# Fitting an antibody to an acyl carrier protein

An acyl carrier protein is built around one serine, set in an Asp-Ser-Leu motif, which normally holds the phosphopantetheine arm that ferries acyl chains. Our target comes from Actinomycetes, and our binder is an antibody Fv whose light chain sits against that serine. Every structure here is computed, and every verdict on binding comes from a prediction about the interface, not from a measurement.

The target: MSTHDMDELVRGALHEIAPEADLRGLAPADDLRETLGLDSLDFLQLVEVLSERTGVRIDEDDYPRLDTLAGTVEFLTSAPQRS

The starting antibody: VH: DVQLQESGPSLVKPSQTLSLTCSVTGDSVRIRAWSWIRKFPGNRLEYMGYVRNSRITIYNPSLKSRISITRDTSKNQYYLDLNSVTTEDTATYYCANAMAKYWGQGTLVTVSA VL: DIVLTQSPATLSVTPGNSVSLSCRASQSILNDLHWYQQKSHESPRLLIKYASTLLSGIPSRFSGSGSGTDFTLSINSVETEDFGMYFCQQNFGSGRTFGGGTKLEIK

Numbering runs sequentially along each chain, not by an antibody scheme. Binder residues are marked VH or VL, and unmarked residues belong to the target. The site is rich in acidic side chains. VL covers Ser40 and its neighbors, while VH lies along the stretch from Glu20 to Gly37. Each mutant is made from, and compared with, the best design so far, called the current lead.

## VH lysine 101 to arginine

VH Lys101, in CDR-H3, only grazes Glu34. Arginine here is expected to enhance affinity, and the mutant becomes the current lead. VH Arg101 forms a salt bridge with Glu34. The charge is unchanged, so the gain probably comes from arginine's longer reach and broader charged tip.

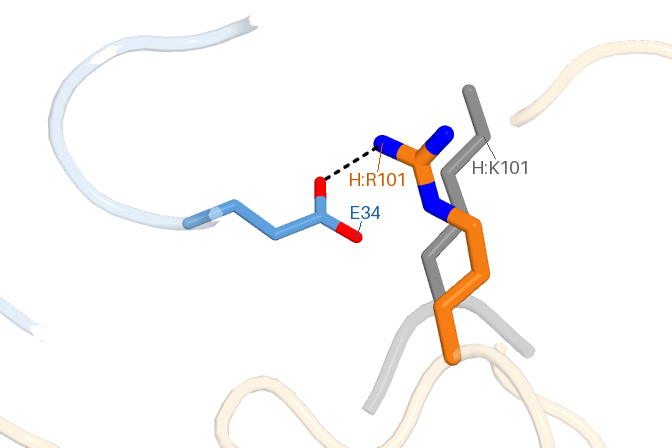
VH lysine 101 to arginine beside Glu34, with the old side chain gray, the new one orange and target residues blue. Here and below, any dashes link polar atoms that lie close in one sampled model; the text goes by what most predictions agree on, which may be fewer bonds.

## VH arginine 32 to tyrosine

In CDR-H1, VH Arg32 makes a salt bridge with Asp30 and a hydrogen bond to Thr35. Tyrosine is expected to reduce affinity sharply. No reliable pose emerges, though a rigid, neutral ring is plausibly a poor replacement for a flexible cation beside an aspartate.

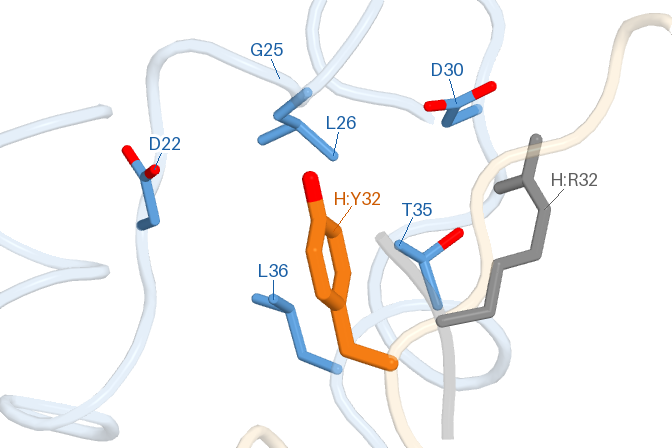
VH arginine 32 to tyrosine, near Gly25, Asp30 and Thr35.

## VH serine 54 to aspartate

VH Ser54, in CDR-H2, rests against Glu20. With aspartate, affinity is expected to rise greatly, and the substitution is kept. VH Asp54 touches both Glu20 and Ala21. Nearby, VH Asn53 gains a backbone hydrogen bond with Leu36 and VH Arg55 a salt bridge with Glu20, although VH Arg52 loses its bond to Gly37. An acid beside an acid is hardly attractive, so the benefit may lie in how aspartate shapes the loop.

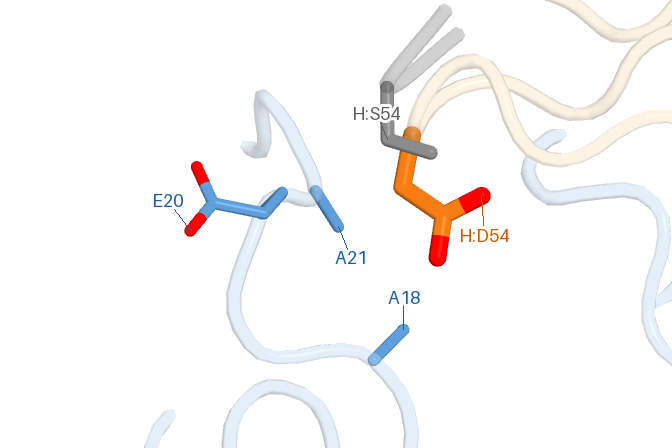
VH serine 54 to aspartate, with Ala18, Glu20 and Ala21.

## VH arginine 30 to leucine

VH Arg30 lies against Asp22, close to the like charge of Arg24. The leucine mutant is expected to reduce affinity and is dropped. Leucine still touches Asp22 and removes the repulsion, but a positive charge may be worth more on this acidic surface.

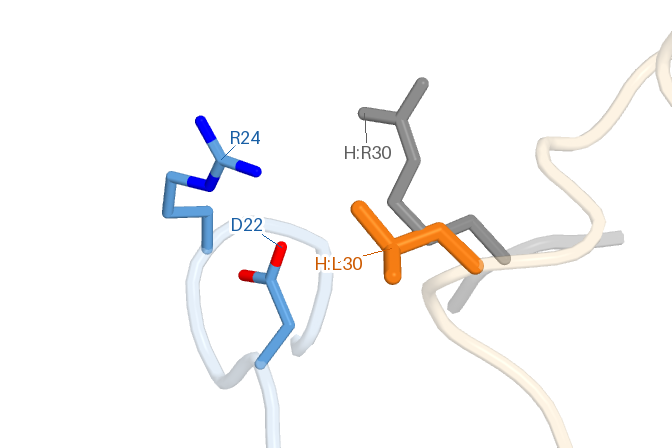
VH arginine 30 to leucine, beside Asp22 and Arg24.

## VL glycine 93 to lysine

VL Gly93, in CDR-L3, makes only glancing contact with Asp39 and Leu41. Lysine leaves expected affinity about the same, so the current lead stands. The new side chain leans on Leu41 without pairing with Asp39, which may be why it adds so little.

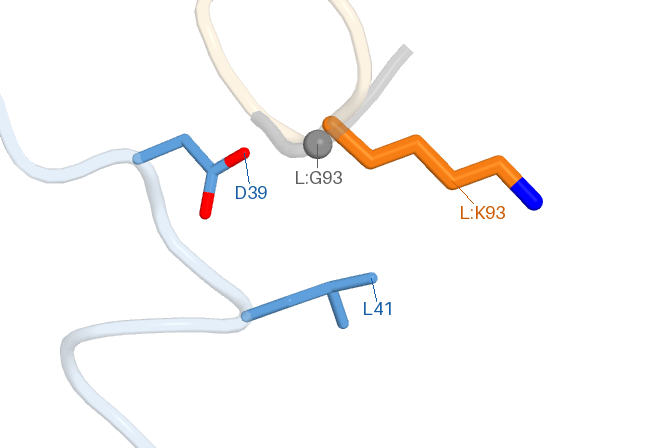
VL glycine 93 to lysine, next to Asp39 and Leu41.

## VH alanine 33 to lysine

VH Ala33 shares a backbone-to-backbone hydrogen bond with Thr35. A large drop in affinity is expected with lysine. The complex cannot be modelled with confidence. Where two backbones approach this closely, there is probably no room for a long side chain.

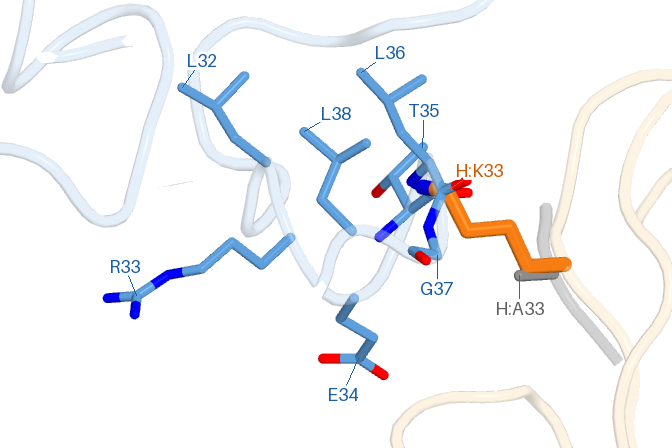
VH alanine 33 to lysine, laid onto the earlier pose, with target residues Leu32 through Leu38.

## VH tyrosine 50 to serine

VH Tyr50 lies against Gly37 and hydrogen bonds to its backbone. Serine is expected to reduce affinity. It keeps no steady contact, and the backbone bond between VH Asn53 and Leu36 goes too. Serine has a hydroxyl, but apparently lacks the reach to deliver it.

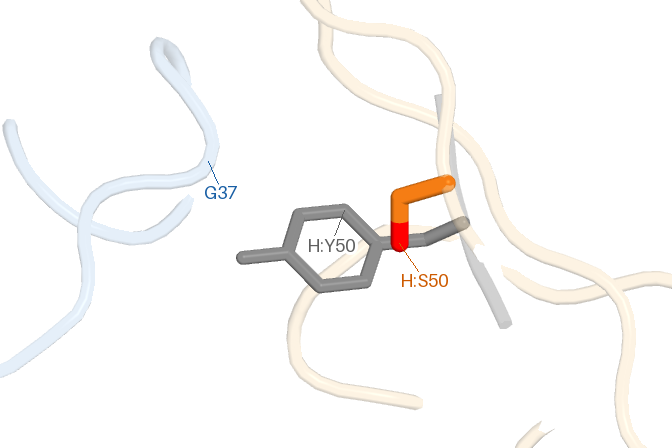
VH tyrosine 50 to serine, facing Gly37.

## VL tyrosine 50 to tryptophan

VL Tyr50, in CDR-L2, packs against Arg33 and hydrogen bonds to it. Expected affinity hardly moves with tryptophan, and tyrosine stays. The larger ring keeps the packing but loses the hydrogen bond, suggesting that this bond is dispensable.

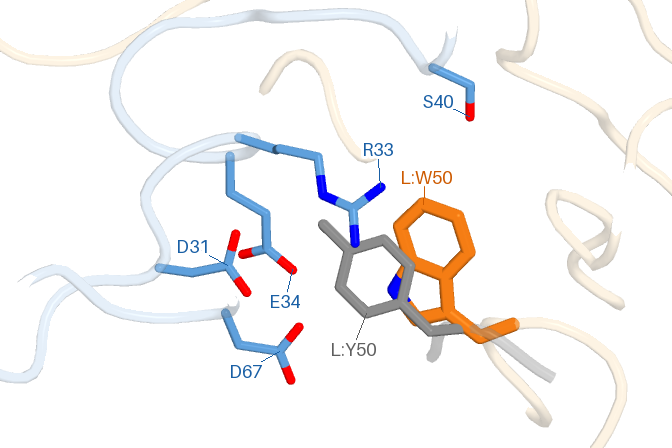
VL tyrosine 50 to tryptophan, near Asp31, Arg33 and Asp67.

## VH aspartate 54 to leucine

VH Asp54 sits against Glu20 and Ala21. Leucine is expected to reduce affinity severely, and it yields no trustworthy pose. The two side chains have similar shapes, so the loop likely depends on aspartate's polar end.

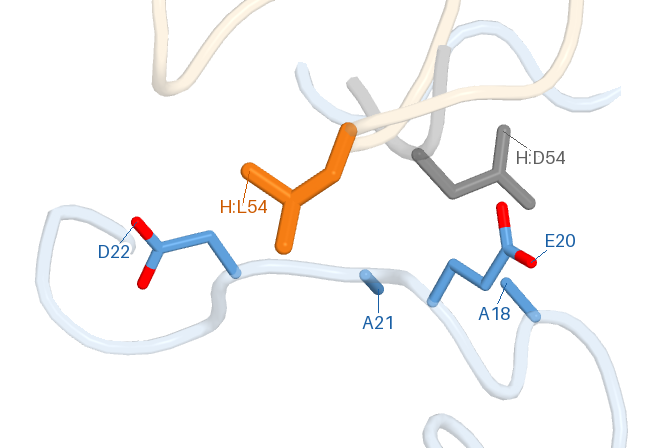
VH aspartate 54 to leucine, with Ala18, Glu20, Ala21 and Asp22.

## VH isoleucine 31 to phenylalanine

VH Ile31 touches Gly25. Phenylalanine is expected to enhance affinity and joins the current lead. Its ring spreads over Asp22, Arg24 and Gly25, while VH Arg32 trades its hydrogen bond to Thr35 for one to the Gly25 backbone. Either the wider coverage or that shift could explain the gain.

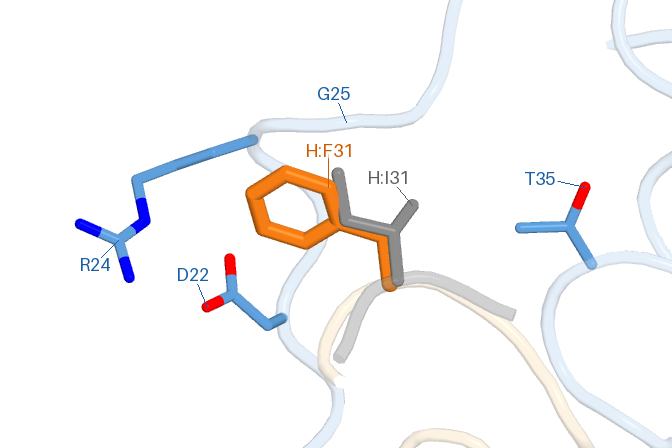
VH isoleucine 31 to phenylalanine, against Asp22, Arg24 and Gly25.

## VH aspartate 54 to arginine

In the current lead, VH Asp54 contacts Ala18, Glu20 and Ala21. Reversing its charge is expected to reduce affinity greatly. VH Arg54 touches only Glu20, with no salt bridge, and VH Asn53 loses its hydrogen bonds to Asp22 and Leu36. A short polar side chain seems to matter more here than opposite charge.

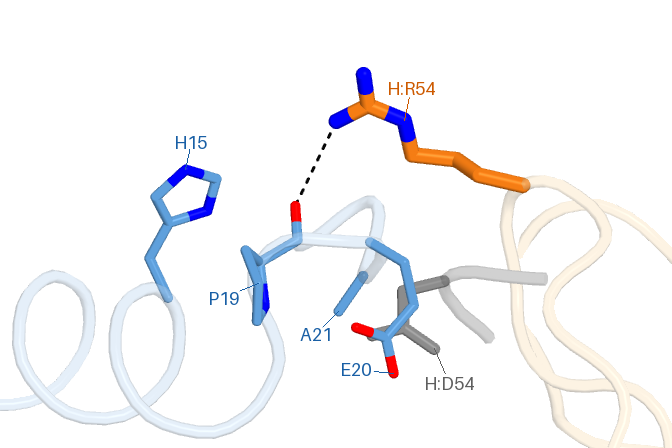
VH aspartate 54 to arginine near Glu20 and Ala21, with the old binder laid onto the new pose.

## VH phenylalanine 31 to leucine, VH alanine 100 to proline, VL glycine 93 to lysine

VH Phe31 covers Asp22, Arg24 and Gly25, VH Ala100 has no steady contact, and VL Gly93 brushes Asp39 and Leu41. Together, the three substitutions are expected to enhance affinity, and all are carried forward.

VH Leu31 touches only Asp22, VH Pro100 stays off the target, and VL Lys93 rests on Leu41. Elsewhere, VL Tyr50 gains contacts with Asp31 and Asp67, while VH Arg30 leaves Asp22. Proline might stiffen CDR-H3, and the lysine made little difference alone on an earlier lead, but no single substitution can take the credit.

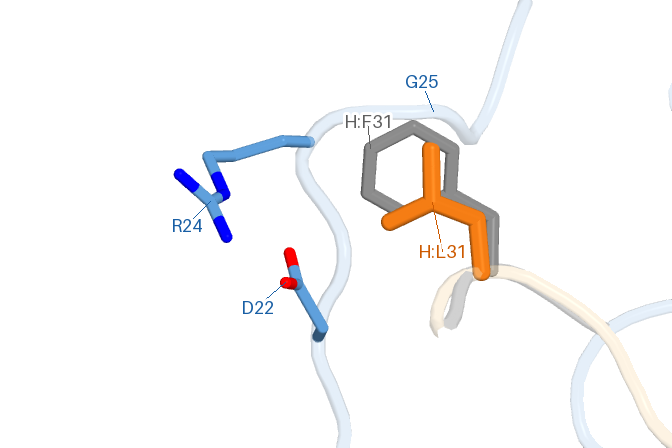
VH phenylalanine 31 to leucine, with Asp22, Arg24 and Gly25.

## VH arginine 32 to lysine

VH Arg32 now bonds to the Gly25 backbone and pairs with Asp30. Lysine is expected to leave affinity roughly unchanged, so arginine remains. VH Lys32 settles against Gly25 and Thr35 without the salt bridge. Given the tyrosine result, a flexible, positive side chain may matter more than that exact pairing.

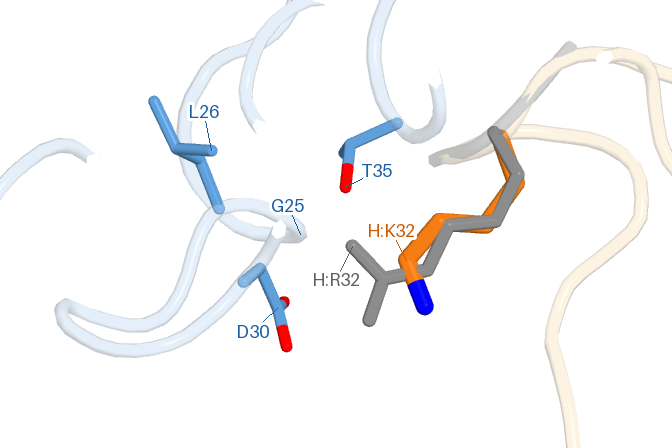
VH arginine 32 to lysine, among Gly25, Asp30 and Thr35.

## VH arginine 52 to tyrosine

VH Arg52 lies on Gly37 and forms a salt bridge with Asp42. For tyrosine, the expectation is a steep loss of affinity. The ring moves to Ala21 and Leu36 and bonds to the Asp22 backbone, while VH Asn53 loses its hold on all three. Tyrosine seems both to forfeit the salt bridge and to displace its neighbor.

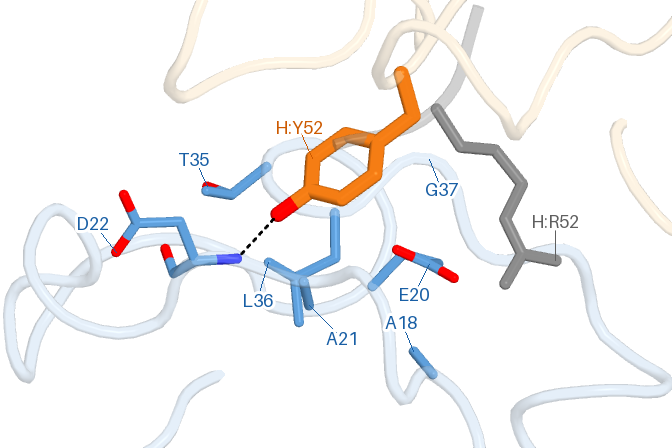
VH arginine 52 to tyrosine, with Ala21, Asp22, Leu36 and Gly37.

## VL tyrosine 50 to arginine

VL Tyr50 now touches Asp31, Arg33 and Asp67, with a hydrogen bond to Asp31. No real change in affinity is expected from arginine, and it is not adopted. It forms salt bridges with both aspartates but also lies against the positive Arg33, so attraction and repulsion may cancel.

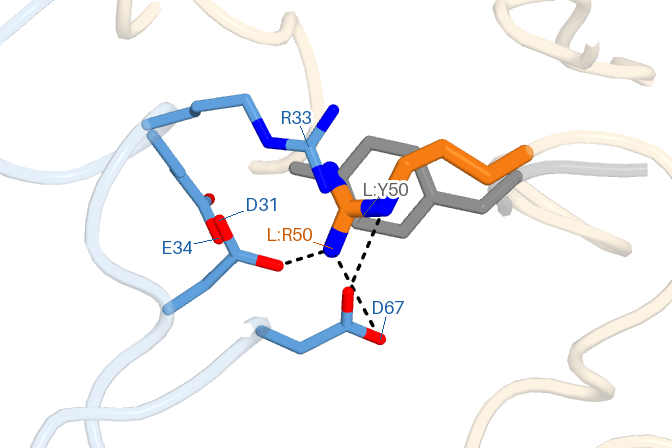
VL tyrosine 50 to arginine, among Asp31, Arg33 and Asp67.

## VL aspartate 32 to tyrosine

VL Asp32, in CDR-L1, touches and hydrogen bonds to Ser40, the motif's serine. Tyrosine is expected to reduce affinity substantially. It still touches Ser40 but bonds to Arg33 instead, while VL Leu30 loses Leu44 and VL Tyr50 loses Asp31. The ring is probably too bulky for this spot.

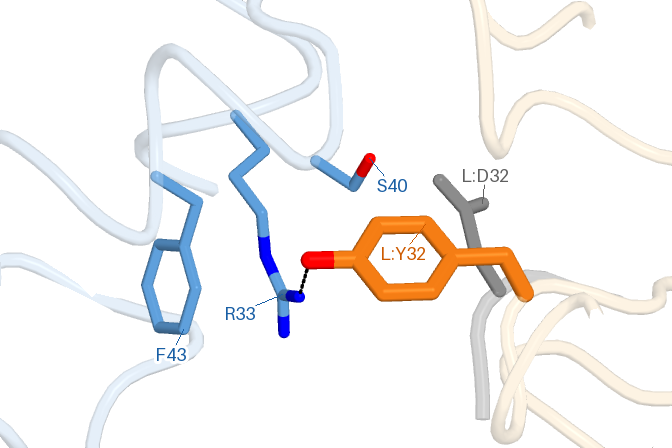
VL aspartate 32 to tyrosine, with Arg33, Ser40 and Phe43.

## VL asparagine 31 to threonine, VL lysine 49 to isoleucine, VL threonine 53 to valine

VL Asn31 skims Arg33 and Pro64, the framework residue VL Lys49 pairs with Asp31, and VL Thr53 just reaches Asp67. This mutant is expected to reduce affinity heavily. Only VL Val53 still grazes the target, at Pro64. VL Tyr50 loses its bond to Asp31, and even VH loses bonds to Glu34 and Leu36. Removing the lysine's salt bridge is a plausible cause, but the substitutions are not tested separately.

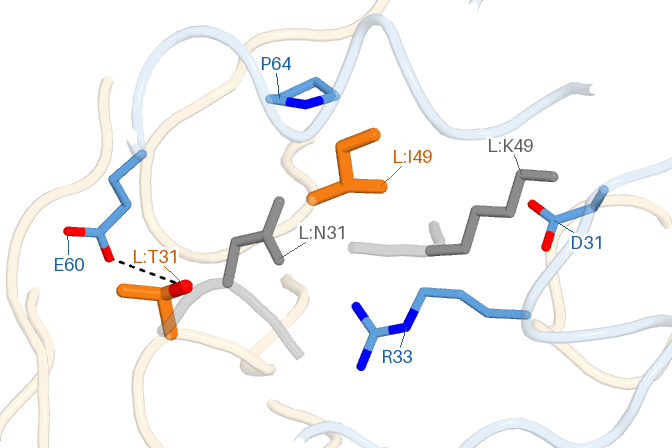
VL asparagine 31 to threonine and VL lysine 49 to isoleucine, near Asp31, Arg33 and Pro64.

## VH arginine 52 to histidine

VH Arg52 still spans Gly37 and Asp42. Expected affinity falls a long way with histidine. Like tyrosine, it shifts to Ala21 and Leu36, and VH Asn53 loses the same hydrogen bonds. A shorter, mostly neutral ring apparently cannot stand in for a long cation reaching Asp42.

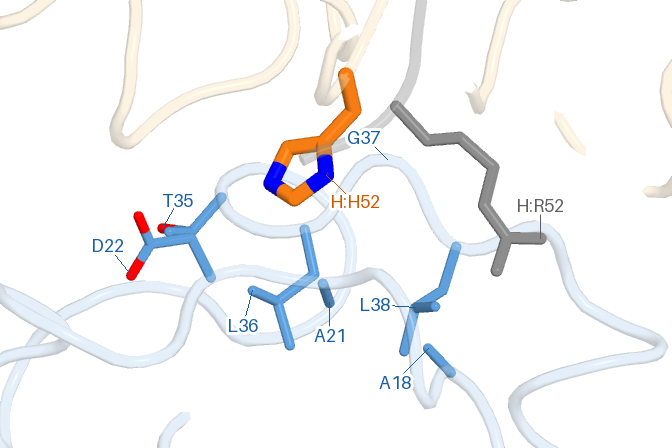
VH arginine 52 to histidine, with Ala21, Leu36 and Gly37.

## What this target asks of a binder

The best design is the mutant that adds VH Leu31, VH Pro100 and VL Lys93 to the earlier VH Asp54 and VH Arg101. Its modelled interface is confident, and its affinity is expected to be far higher than at the start.

Its sequences: VH: DVQLQESGPSLVKPSQTLSLTCSVTGDSVRLRAWSWIRKFPGNRLEYMGYVRNDRITIYNPSLKSRISITRDTSKNQYYLDLNSVTTEDTATYYCANAMPRYWGQGTLVTVSA VL: DIVLTQSPATLSVTPGNSVSLSCRASQSILNDLHWYQQKSHESPRLLIKYASTLLSGIPSRFSGSGSGTDFTLSINSVETEDFGMYFCQQNFKSGRTFGGGTKLEIK

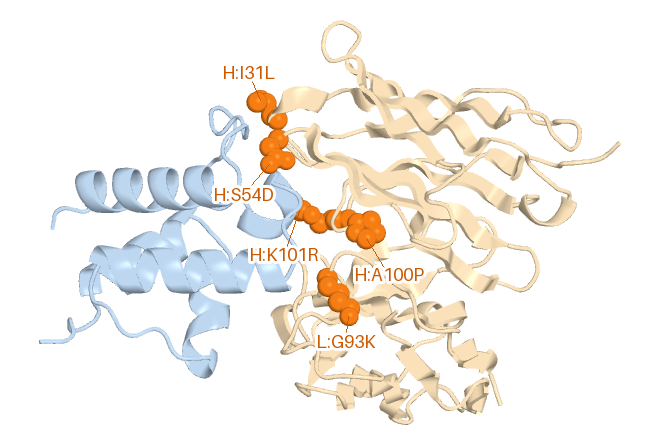
The final complex, with the target pale blue, the binder pale orange and side chains that differ from the start as orange spheres.

The predictions favor long, positive side chains facing the target's acids: VH Arg52 for Asp42, VH Arg101 for Glu34, and arginine or lysine at VH 32 near Asp30. They also favor keeping VH Arg30 and, less certainly, VL Lys49.

Close contacts call for particular shapes. The models prefer a small VH Ala33 against Thr35, a far-reaching VH Tyr50 at Gly37, and a compact VL Asp32 at Ser40. Aspartate is favored at VH 54, where it seems to help VH Asn53 bond to the Leu36 backbone. There is more freedom at VH 31, where phenylalanine and leucine both feature in improved designs, and at VL 50, which accepts tyrosine, tryptophan or arginine.

The predictions argue against rings at VH 32, VH 52 and VL 32, and against leucine or arginine at VH 54. Above all, they discourage adding positive charge merely because the target is acidic: at VH 33 and VH 54, it is expected to cost a great deal of affinity.